# Antibody contacts on a nucleotidyltransferase domain protein

One arginine, projecting from a helix near the target's N terminus, meets both chains of the starting antibody Fv. The heavy chain lies against it, while the light chain backbone accepts its hydrogen bonds. The target is a polymerase beta nucleotidyltransferase domain-containing protein from Actinomycetota.

Target sequence: MVAATAMRDAVIALRQVGARFAYLHGSRAAGHQRAESDIDIAAYFGGTRPPNSFDVLLPPGVDLLVLDNAPLELAGRVAAGGRLLFEDDRAARVRWEAMTRKIYFDELPRITRAHREFAQALLDRSA

Starting design: VH: QITLKESGPTLVKPTQTLTLTCTVSGFSPVLSLYHWIRQPPGKALEWLGVISDVGLILYNAAFMSRLTITKDNSKNQVVLTMNNMDPVDTATYYCARAIVEYFAFDYWGQGTLVTVSS VL: DIQMTQSPSSLSASVGDRVTITCKASQDIRIHLAWYQQKPGKAPKLLIYDASNRHTGVPDRFSGSGYGTDFTFTISSLQPEDIATYFCQQGYEEPFTFGQGTKLEIK

Modelled complex:
């Protein structure tokens, strides 16, 4: 199955199980894909019980990130750099994207500092 | 809403290379797939290939040895290059948009007739 | 490649008539079939996608149905402005392919 048709089938499946919107993310969203790379899709469901990623039947080669409970760093990268595949609930998508971006960029200095401090600690142990 | 417009030469000699440009205007929030499709006079449409906003490229195998599709995102242009043109390649060339949800073409350019003759 | 066979090749009908056009795929394409209207000298216009969904702004008299290999397009009450060629297209797998069209004329 060609990557384009795998994305189409994934979108159909996600909509059937109640995803309100979804993004392409990872290397394919950035245009750095290889022919055999996995397709990274991130989807938002809303409500109180979003599905687990492994409970959604998707075409081979499609990885699902459930945005409803994703770590901020992953959700923020999707909100900032993901490419929208569909939006069945535009109001929910706009609100989620705007809020996630705001929180992510507010926290980014702390996240960046923590990564730098961890890297420095590794270098100090090697001395 | 988006608008598509094809531009390029209308007369090409056999063996020459055809270059057509599709200029995309307007905005679509969803990932778009831009296709090149041609219609020989009095005949069915033929799909040539596709390029997406994120660089996915696929070609019809019947044309892939002489076909290149590129996209310049800064100019919102999709470019078709077809080498070694022959009189049988005379057709109206269209660019068209699809989205990933369904592979049907919801926006079309006006088309440009390309005649290949001596 | 998936071949799309369309019938009839031409059709003449009166205003108000019910018009039916069929499209047969050479293999199972599930619902991934679209119908287009093309007037002379113009680009095609999408009418129906996914076999039965009307595209935005398409009048209710246009409808589609089918699954698998056999698909039907219907105009419930033909109008004078419906003079055009109609054709189907499969979007199931590359290369995407088109029917040869049905030329519709009004008596």
């Amino acid at each position: 199955m060609v990557a384009a048709t795998a994305m189409r089938d994934a979108v159909i499946a996600l909509r059937q199980v109640g995803a309100r919107f979804a993004y392409l993310h990872g290397s394919r969203a950035a245009g750095h894909q290889r022919a055999e790379s996995d397709i990274d899709i991130a989807a938002y469901f809303g409500g109180t019980r979003p599905p687990n990623s492994f409970d959604v039947l998707l075409p081979p080669g499609v990885d699902l990130l459930v945005l409803d409970n994703a770590p901020l760093e992953l959700a923020g990268r999707v909100a900032a750099g993901g490419r929208l595949l569909f939006e069945d609930d535009r109001a929910a998508r706009v609100r989620w994207e705007a809020m996630t971006r705001k929180i992510y960029f507010d926290e980014l200095p702390r996240i960046t500092r923590a990564h730098r401090e961890f890297a420095q600690a590794l270098l100090d142990r090697s001395a | 809403q988006i608008t598509l417009k094809e531009s390029g030469p209308t007369l090409v000699k056999p063996t020459q290379t055809l270059t057509l440009t599709c200029t995309v205007s307007g905005f679509s929030p969803v990932l778009s797939l831009y296709h090149w499709i041609r219609q020989p006079p009095g005949k069915a449409l033929e799909w040539l290939g596709v390029i997406s906003d994120v660089g996915l490229i696929l070609y019809n195998a019947a044309f892939m040895s002489r076909l290149t599709i590129t996209k310049d995102n800064s100019k919102n242009q999709v470019v078709l290059t077809m080498n070694n043109m022959d009189p049988v390649d005379t057709a109206t060339y269209y660019c068209a948009r699809a989205i990933v949800e369904y592979f049907a073409f919801d926006y079309w350019g006006q088309g440009t007739l390309v005649t290949v003759s001596s | 490649d998936i071949q799309m066979t369309q019938s009839p090749s031409s059709l003449s009908a009166s205003v108000g008539d019910r018009v039916t056009i069929t499209c047969k795929a050479s293999q199972d394409i599930r619902i991934h079939l679209a119908w287009y209207q093309q007037k002379p000298g113009k680009a095609p216009k999408l009418l129906i996608y996914d076999a039965s969904n009307r595209h935005t702004g398409v009048p209710d008299r246009f409808s589609g149905s089918g699954y698998g290999t056999d698909f039907t397009f219907t105009i419930s009450s033909l109008q004078p402005e419906d003079i055009a060629t109609y054709f189907c297209q499969q979007g199931y797998e590359e290369p995407f392919t088109f029917g040869q069209g049905t030329k519709l004329e009004i008596k």

All structures and changes in binding here come from computation, not experiment. Numbering runs sequentially along each chain, without an antibody scheme. Antibody residues are marked heavy or light, and all others belong to the target. Each trial makes one mutation in the baseline, the best design so far.

## The heavy chain loops against strand and helix

In trial 1, heavy L31Q is expected to hurt badly. In CDR-H1, heavy Leu31 rests against target Leu85 and forms a backbone-to-backbone hydrogen bond with Leu84. The variant has no reliable bound model, but a polar amide probably suits this hydrophobic stretch of strand poorly.

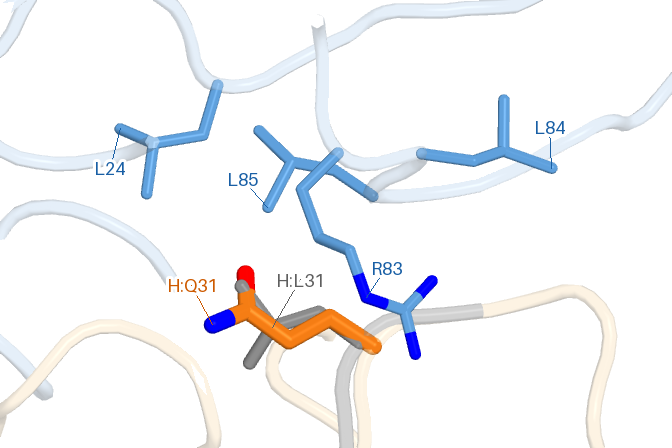
Heavy L31Q is overlaid on the earlier design's pose, with the old side chain gray, the new one orange, and target Leu24, Arg83, Leu84 and Leu85 blue. The close-ups each come from a single predicted structure, whose polar contacts are dashed; the discussion ignores those that don't recur across predictions.

With heavy V100W in trial 2, predicted affinity decreases sharply. Heavy Val100 in CDR-H3 sits against Met7 and Arg8 on the target helix. The tryptophan's contacts are uncertain, though its large indole may not fit where a compact valine does.

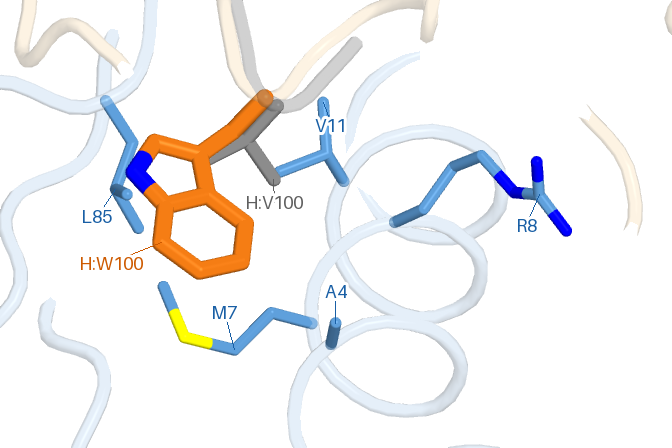
Heavy V100W is shown with target Ala4, Met7, Arg8, Val11 and Leu85.

Trial 3 makes heavy V54L, and predicted affinity decreases greatly. Heavy Val54 in CDR-H2 touches target Leu24, Ala29 and Arg83. Leucine is also hydrophobic but branches farther from the backbone. The variant cannot be placed with confidence, so the cause remains open.

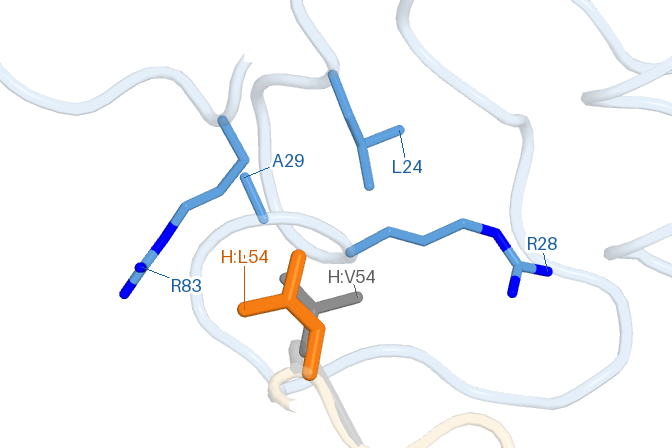
Heavy V54L is shown with target Leu24, Arg28, Ala29 and Arg83.

Heavy L31Y, in trial 4, is expected to hurt severely. No dependable model shows whether the contacts with target Leu84 and Leu85 survive. Tyrosine offers ample nonpolar surface, so the position may need leucine's size and shape as well as its hydrophobicity.

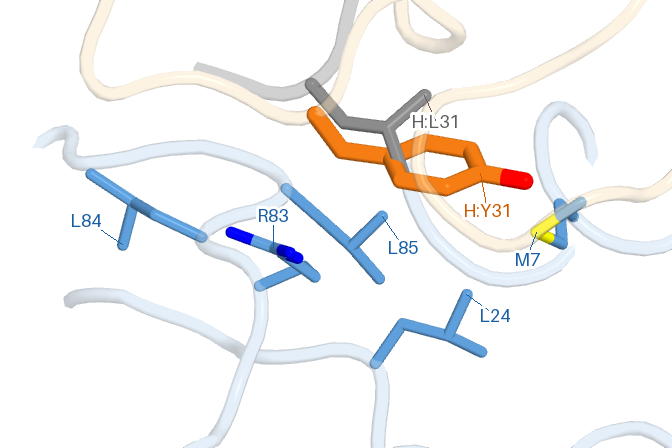
Heavy L31Y is shown with target Met7, Leu24, Arg83, Leu84 and Leu85.

## The target's N terminus and the nearby strand

Light E94T brings a large decrease in predicted affinity in trial 5. Light Glu94 in CDR-L3 lies against target Val2, and the variant's placement is uncertain. The shorter, neutral threonine may lack the necessary reach, although one packing contact hardly explains so large an effect.

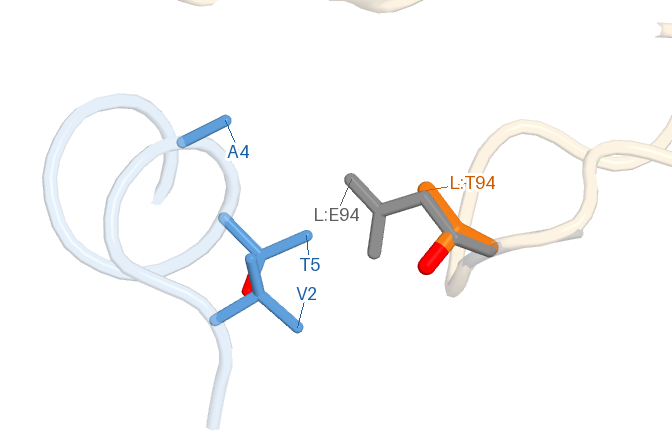
Light E94T is overlaid on the earlier design's pose beside target Val2, Ala4 and Thr5.

In trial 6, heavy L31P is expected to hurt greatly. There is no trustworthy model of this complex. Proline lacks an amide hydrogen and constrains the loop, either of which could disrupt the backbone pairing of heavy Leu31 with target Leu84.

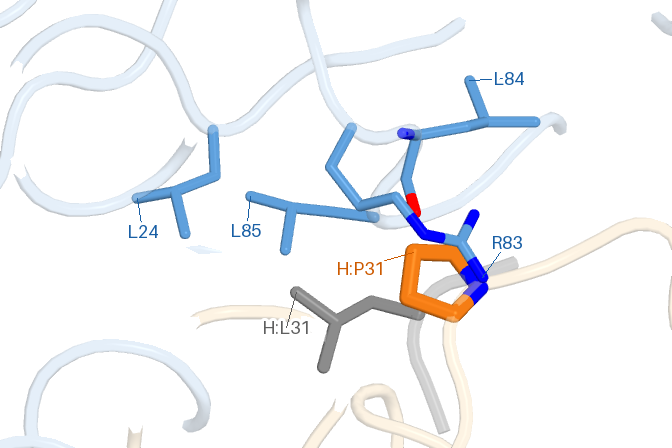
Heavy L31P is overlaid on the earlier design's pose beside target Leu24, Arg83, Leu84 and Leu85.

Trial 7 introduces heavy F103W, and predicted affinity decreases steeply. Heavy Phe103 in CDR-H3 covers target Ala4, Thr5 and Arg8. The new contacts cannot be assigned, but a larger ring system plausibly crowds this face of the helix.

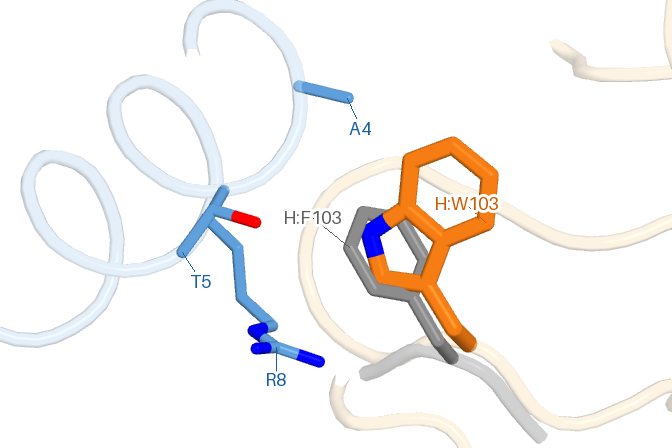
Heavy F103W is shown with target Ala4, Thr5 and Arg8.

Heavy L58E, in trial 8, is expected to help. Both leucine and glutamate touch target Val2 from this CDR-H2 position, so the contacts alone do not explain the gain. A polar side chain may be more comfortable beside the target's terminal loop. The mutation joins the baseline.

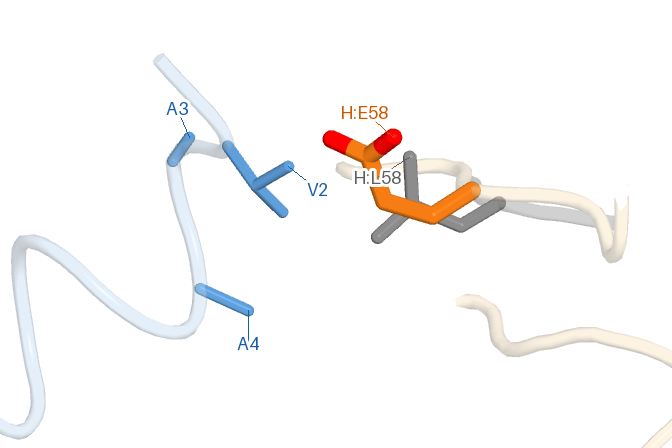
Heavy L58E is shown with target Val2, Ala3 and Ala4.

## Around target Arg8

With light Y92K in trial 9, predicted affinity is essentially unchanged, and the baseline keeps tyrosine. Either residue hydrogen bonds to target Arg8 through its backbone, which probably explains why such different side chains serve equally well.

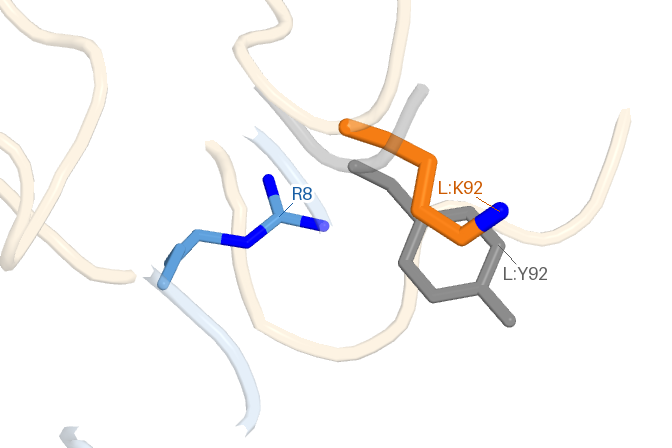
Light Y92K is shown with target Arg8.

Trial 10 makes heavy F103L, and predicted affinity increases greatly. Leucine retains the contacts with target Ala4, Thr5 and Arg8. Elsewhere, light His32 gains a hydrogen bond to Arg8, the backbone of heavy Gly55 gains one to Gln33, and heavy Val54 now meets Arg28.

Leucine thus ranks above phenylalanine, which ranks above tryptophan. This order suggests that a smaller, nonaromatic side chain lets the surrounding loops settle more closely onto the target. The baseline now carries heavy F103L alongside heavy L58E.

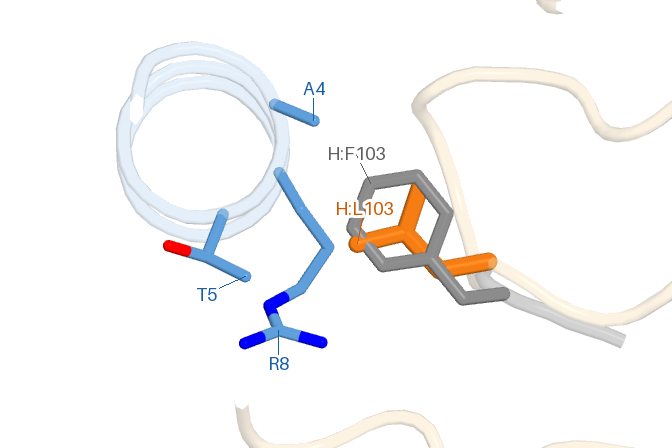
Heavy F103L is shown with target Ala4, Thr5 and Arg8.

In trial 11, light Y92S is expected to make little difference and is not kept. The backbone hydrogen bond to target Arg8 again persists. Heavy Gly55 loses its bond to Gln33, and light Phe96 loses a baseline contact with Thr5, suggesting that neither interaction is essential.

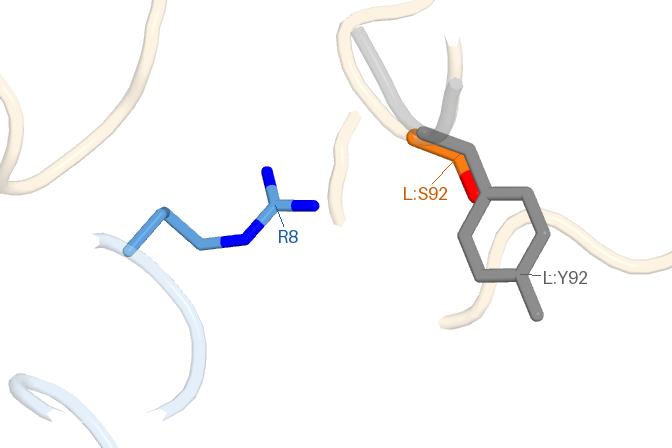
Light Y92S is shown with target Arg8.

Light H32A, in trial 12, is expected to hurt. Light His32 in CDR-L1 both lies against target Arg8 and hydrogen bonds to it, whereas alanine only grazes it. Heavy Glu101 gains packing with Arg15, but heavy Val54 leaves Arg83. Hydrogen bonds from heavy Gly55 to Gln33 and from heavy Glu58 to the Ala3 backbone also disappear. Removing the imidazole seems to loosen the hold on Arg8 and shift the wider interface.

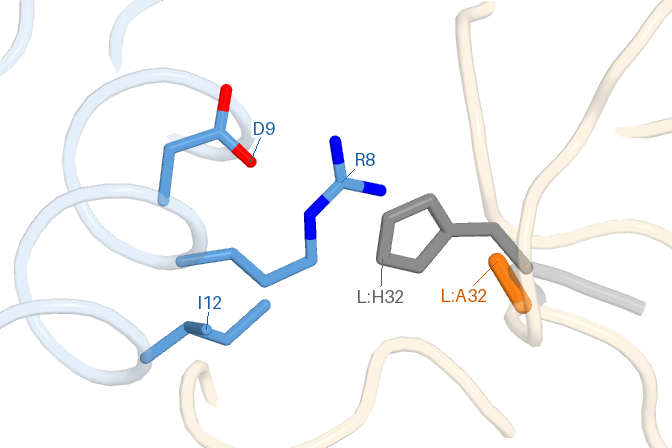
Light H32A is shown with target Arg8, Asp9 and Ile12.

## The CDR-H2 and CDR-L1 contacts

Trial 13 introduces heavy D53Y, and predicted affinity decreases sharply. Heavy Asp53 forms a salt bridge with target Arg83. Tyrosine still touches that arginine but cannot balance its charge, the likely main cost. Light His32 also loses its hydrogen bond to Arg8.

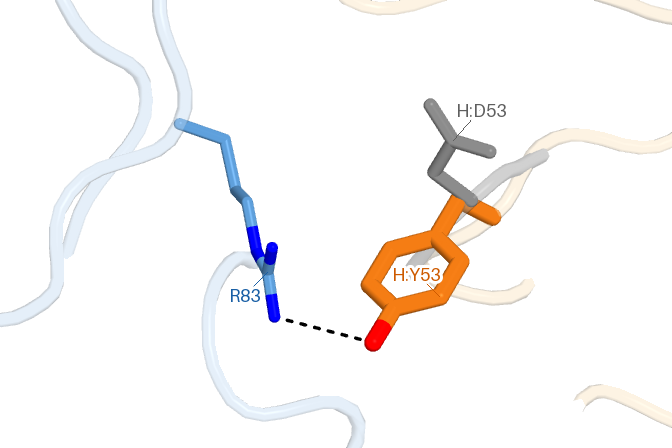
Heavy D53Y is shown with target Arg83.

With light H32I in trial 14, predicted affinity decreases. Isoleucine preserves packing against target Arg8, but its side chain cannot hydrogen bond. The bonds from heavy Gly55 to Gln33 and heavy Glu58 to Ala3 are lost, as is the contact of heavy Leu103 with Thr5. Together with the alanine result, this suggests that bulk cannot replace histidine's polar ring.

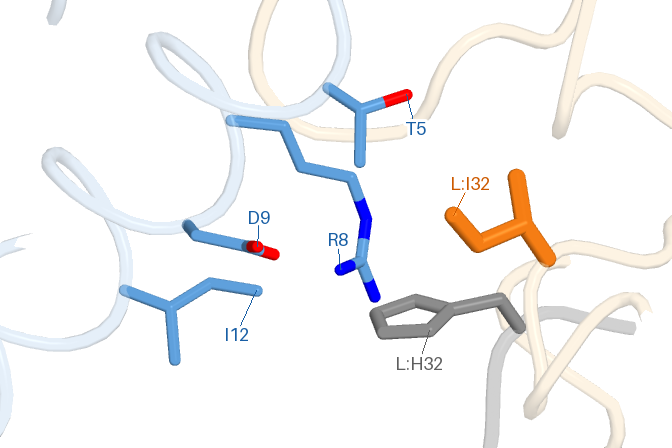
Light H32I is shown with target Thr5, Arg8, Asp9 and Ile12.

Heavy E58N leaves predicted affinity about level in trial 15, so glutamate stays. Asparagine only brushes target Val2 and lacks the bond to the Ala3 backbone, while light Phe96 parts from Thr5. Glutamate's earlier advantage over leucine may therefore reflect polarity more than charge or a particular contact.

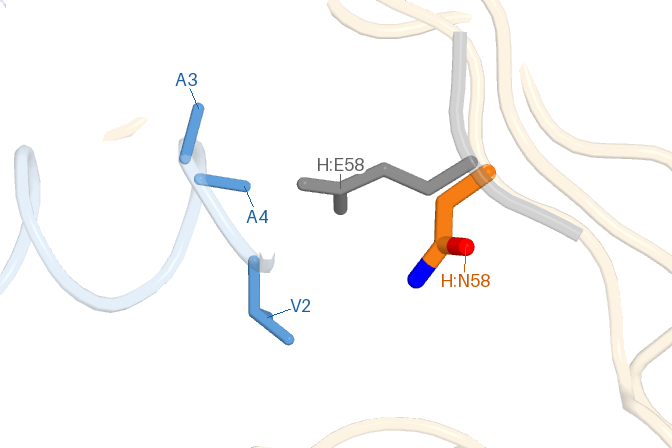
Heavy E58N is shown with target Val2, Ala3 and Ala4.

In trial 16, heavy V54Q is expected to be roughly neutral and is not kept. Glutamine holds the contact with target Arg83 and trades Arg28 and Ala29 for Leu24, while heavy Leu56 picks up Ala4. Since a longer side chain is tolerated, size alone does not explain the leucine result at heavy position 54. Shape, polarity or the different baseline could matter.

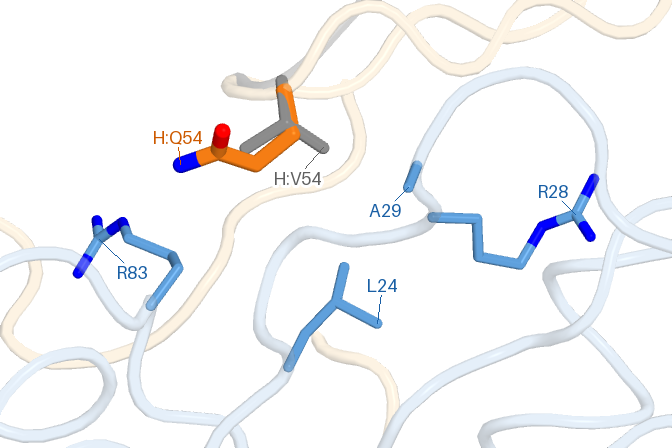
Heavy V54Q is shown with target Leu24, Arg28, Ala29 and Arg83.

## The whole interface

The best design carries heavy L58E and heavy F103L. Its interface is modelled with confidence, and its predicted affinity is far above that of the start.

Final design: VH: QITLKESGPTLVKPTQTLTLTCTVSGFSPVLSLYHWIRQPPGKALEWLGVISDVGLIEYNAAFMSRLTITKDNSKNQVVLTMNNMDPVDTATYYCARAIVEYLAFDYWGQGTLVTVSS VL: DIQMTQSPSSLSASVGDRVTITCKASQDIRIHLAWYQQKPGKAPKLLIYDASNRHTGVPDRFSGSGYGTDFTFTISSLQPEDIATYFCQQGYEEPFTFGQGTKLEIK

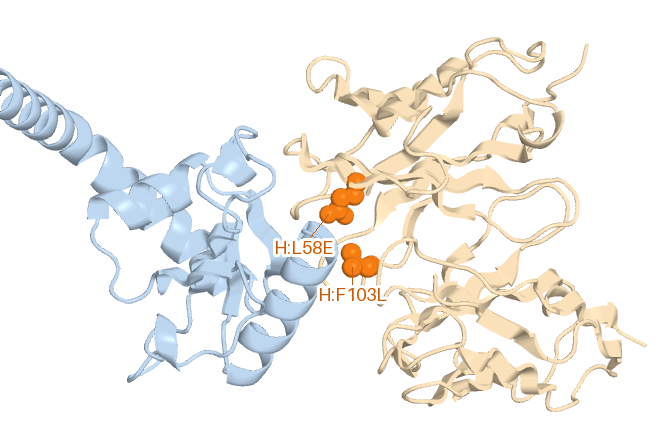
The final complex has the target in pale blue and the antibody in pale orange, with the side chains changed by heavy L58E and F103L as orange spheres.

The predictions favor a binder that engages both the helix around target Arg8 and the strand from Arg83 to Leu85. On the helix, they favor modest aliphatic side chains, heavy Val100 and heavy Leu103, with light His32 and the backbone of light Gly91 and light Tyr92 hydrogen bonding to Arg8. Heavy Glu101 adds a salt bridge to Arg15, though no trial tests it. On the strand, they favor heavy Leu31 for packing and backbone pairing, and the acidic heavy Asp53 opposite Arg83. Beside Val2, they prefer light Glu94 and a polar residue at heavy position 58.

Light position 92 tolerates varied side chains, and heavy position 54 accepts valine or glutamine. The predictions disfavor large aromatics at heavy positions 100 and 103, glutamine, tyrosine or proline at heavy 31, tyrosine at heavy 53, leucine at heavy 54, threonine at light 94, and nonpolar replacements for light His32.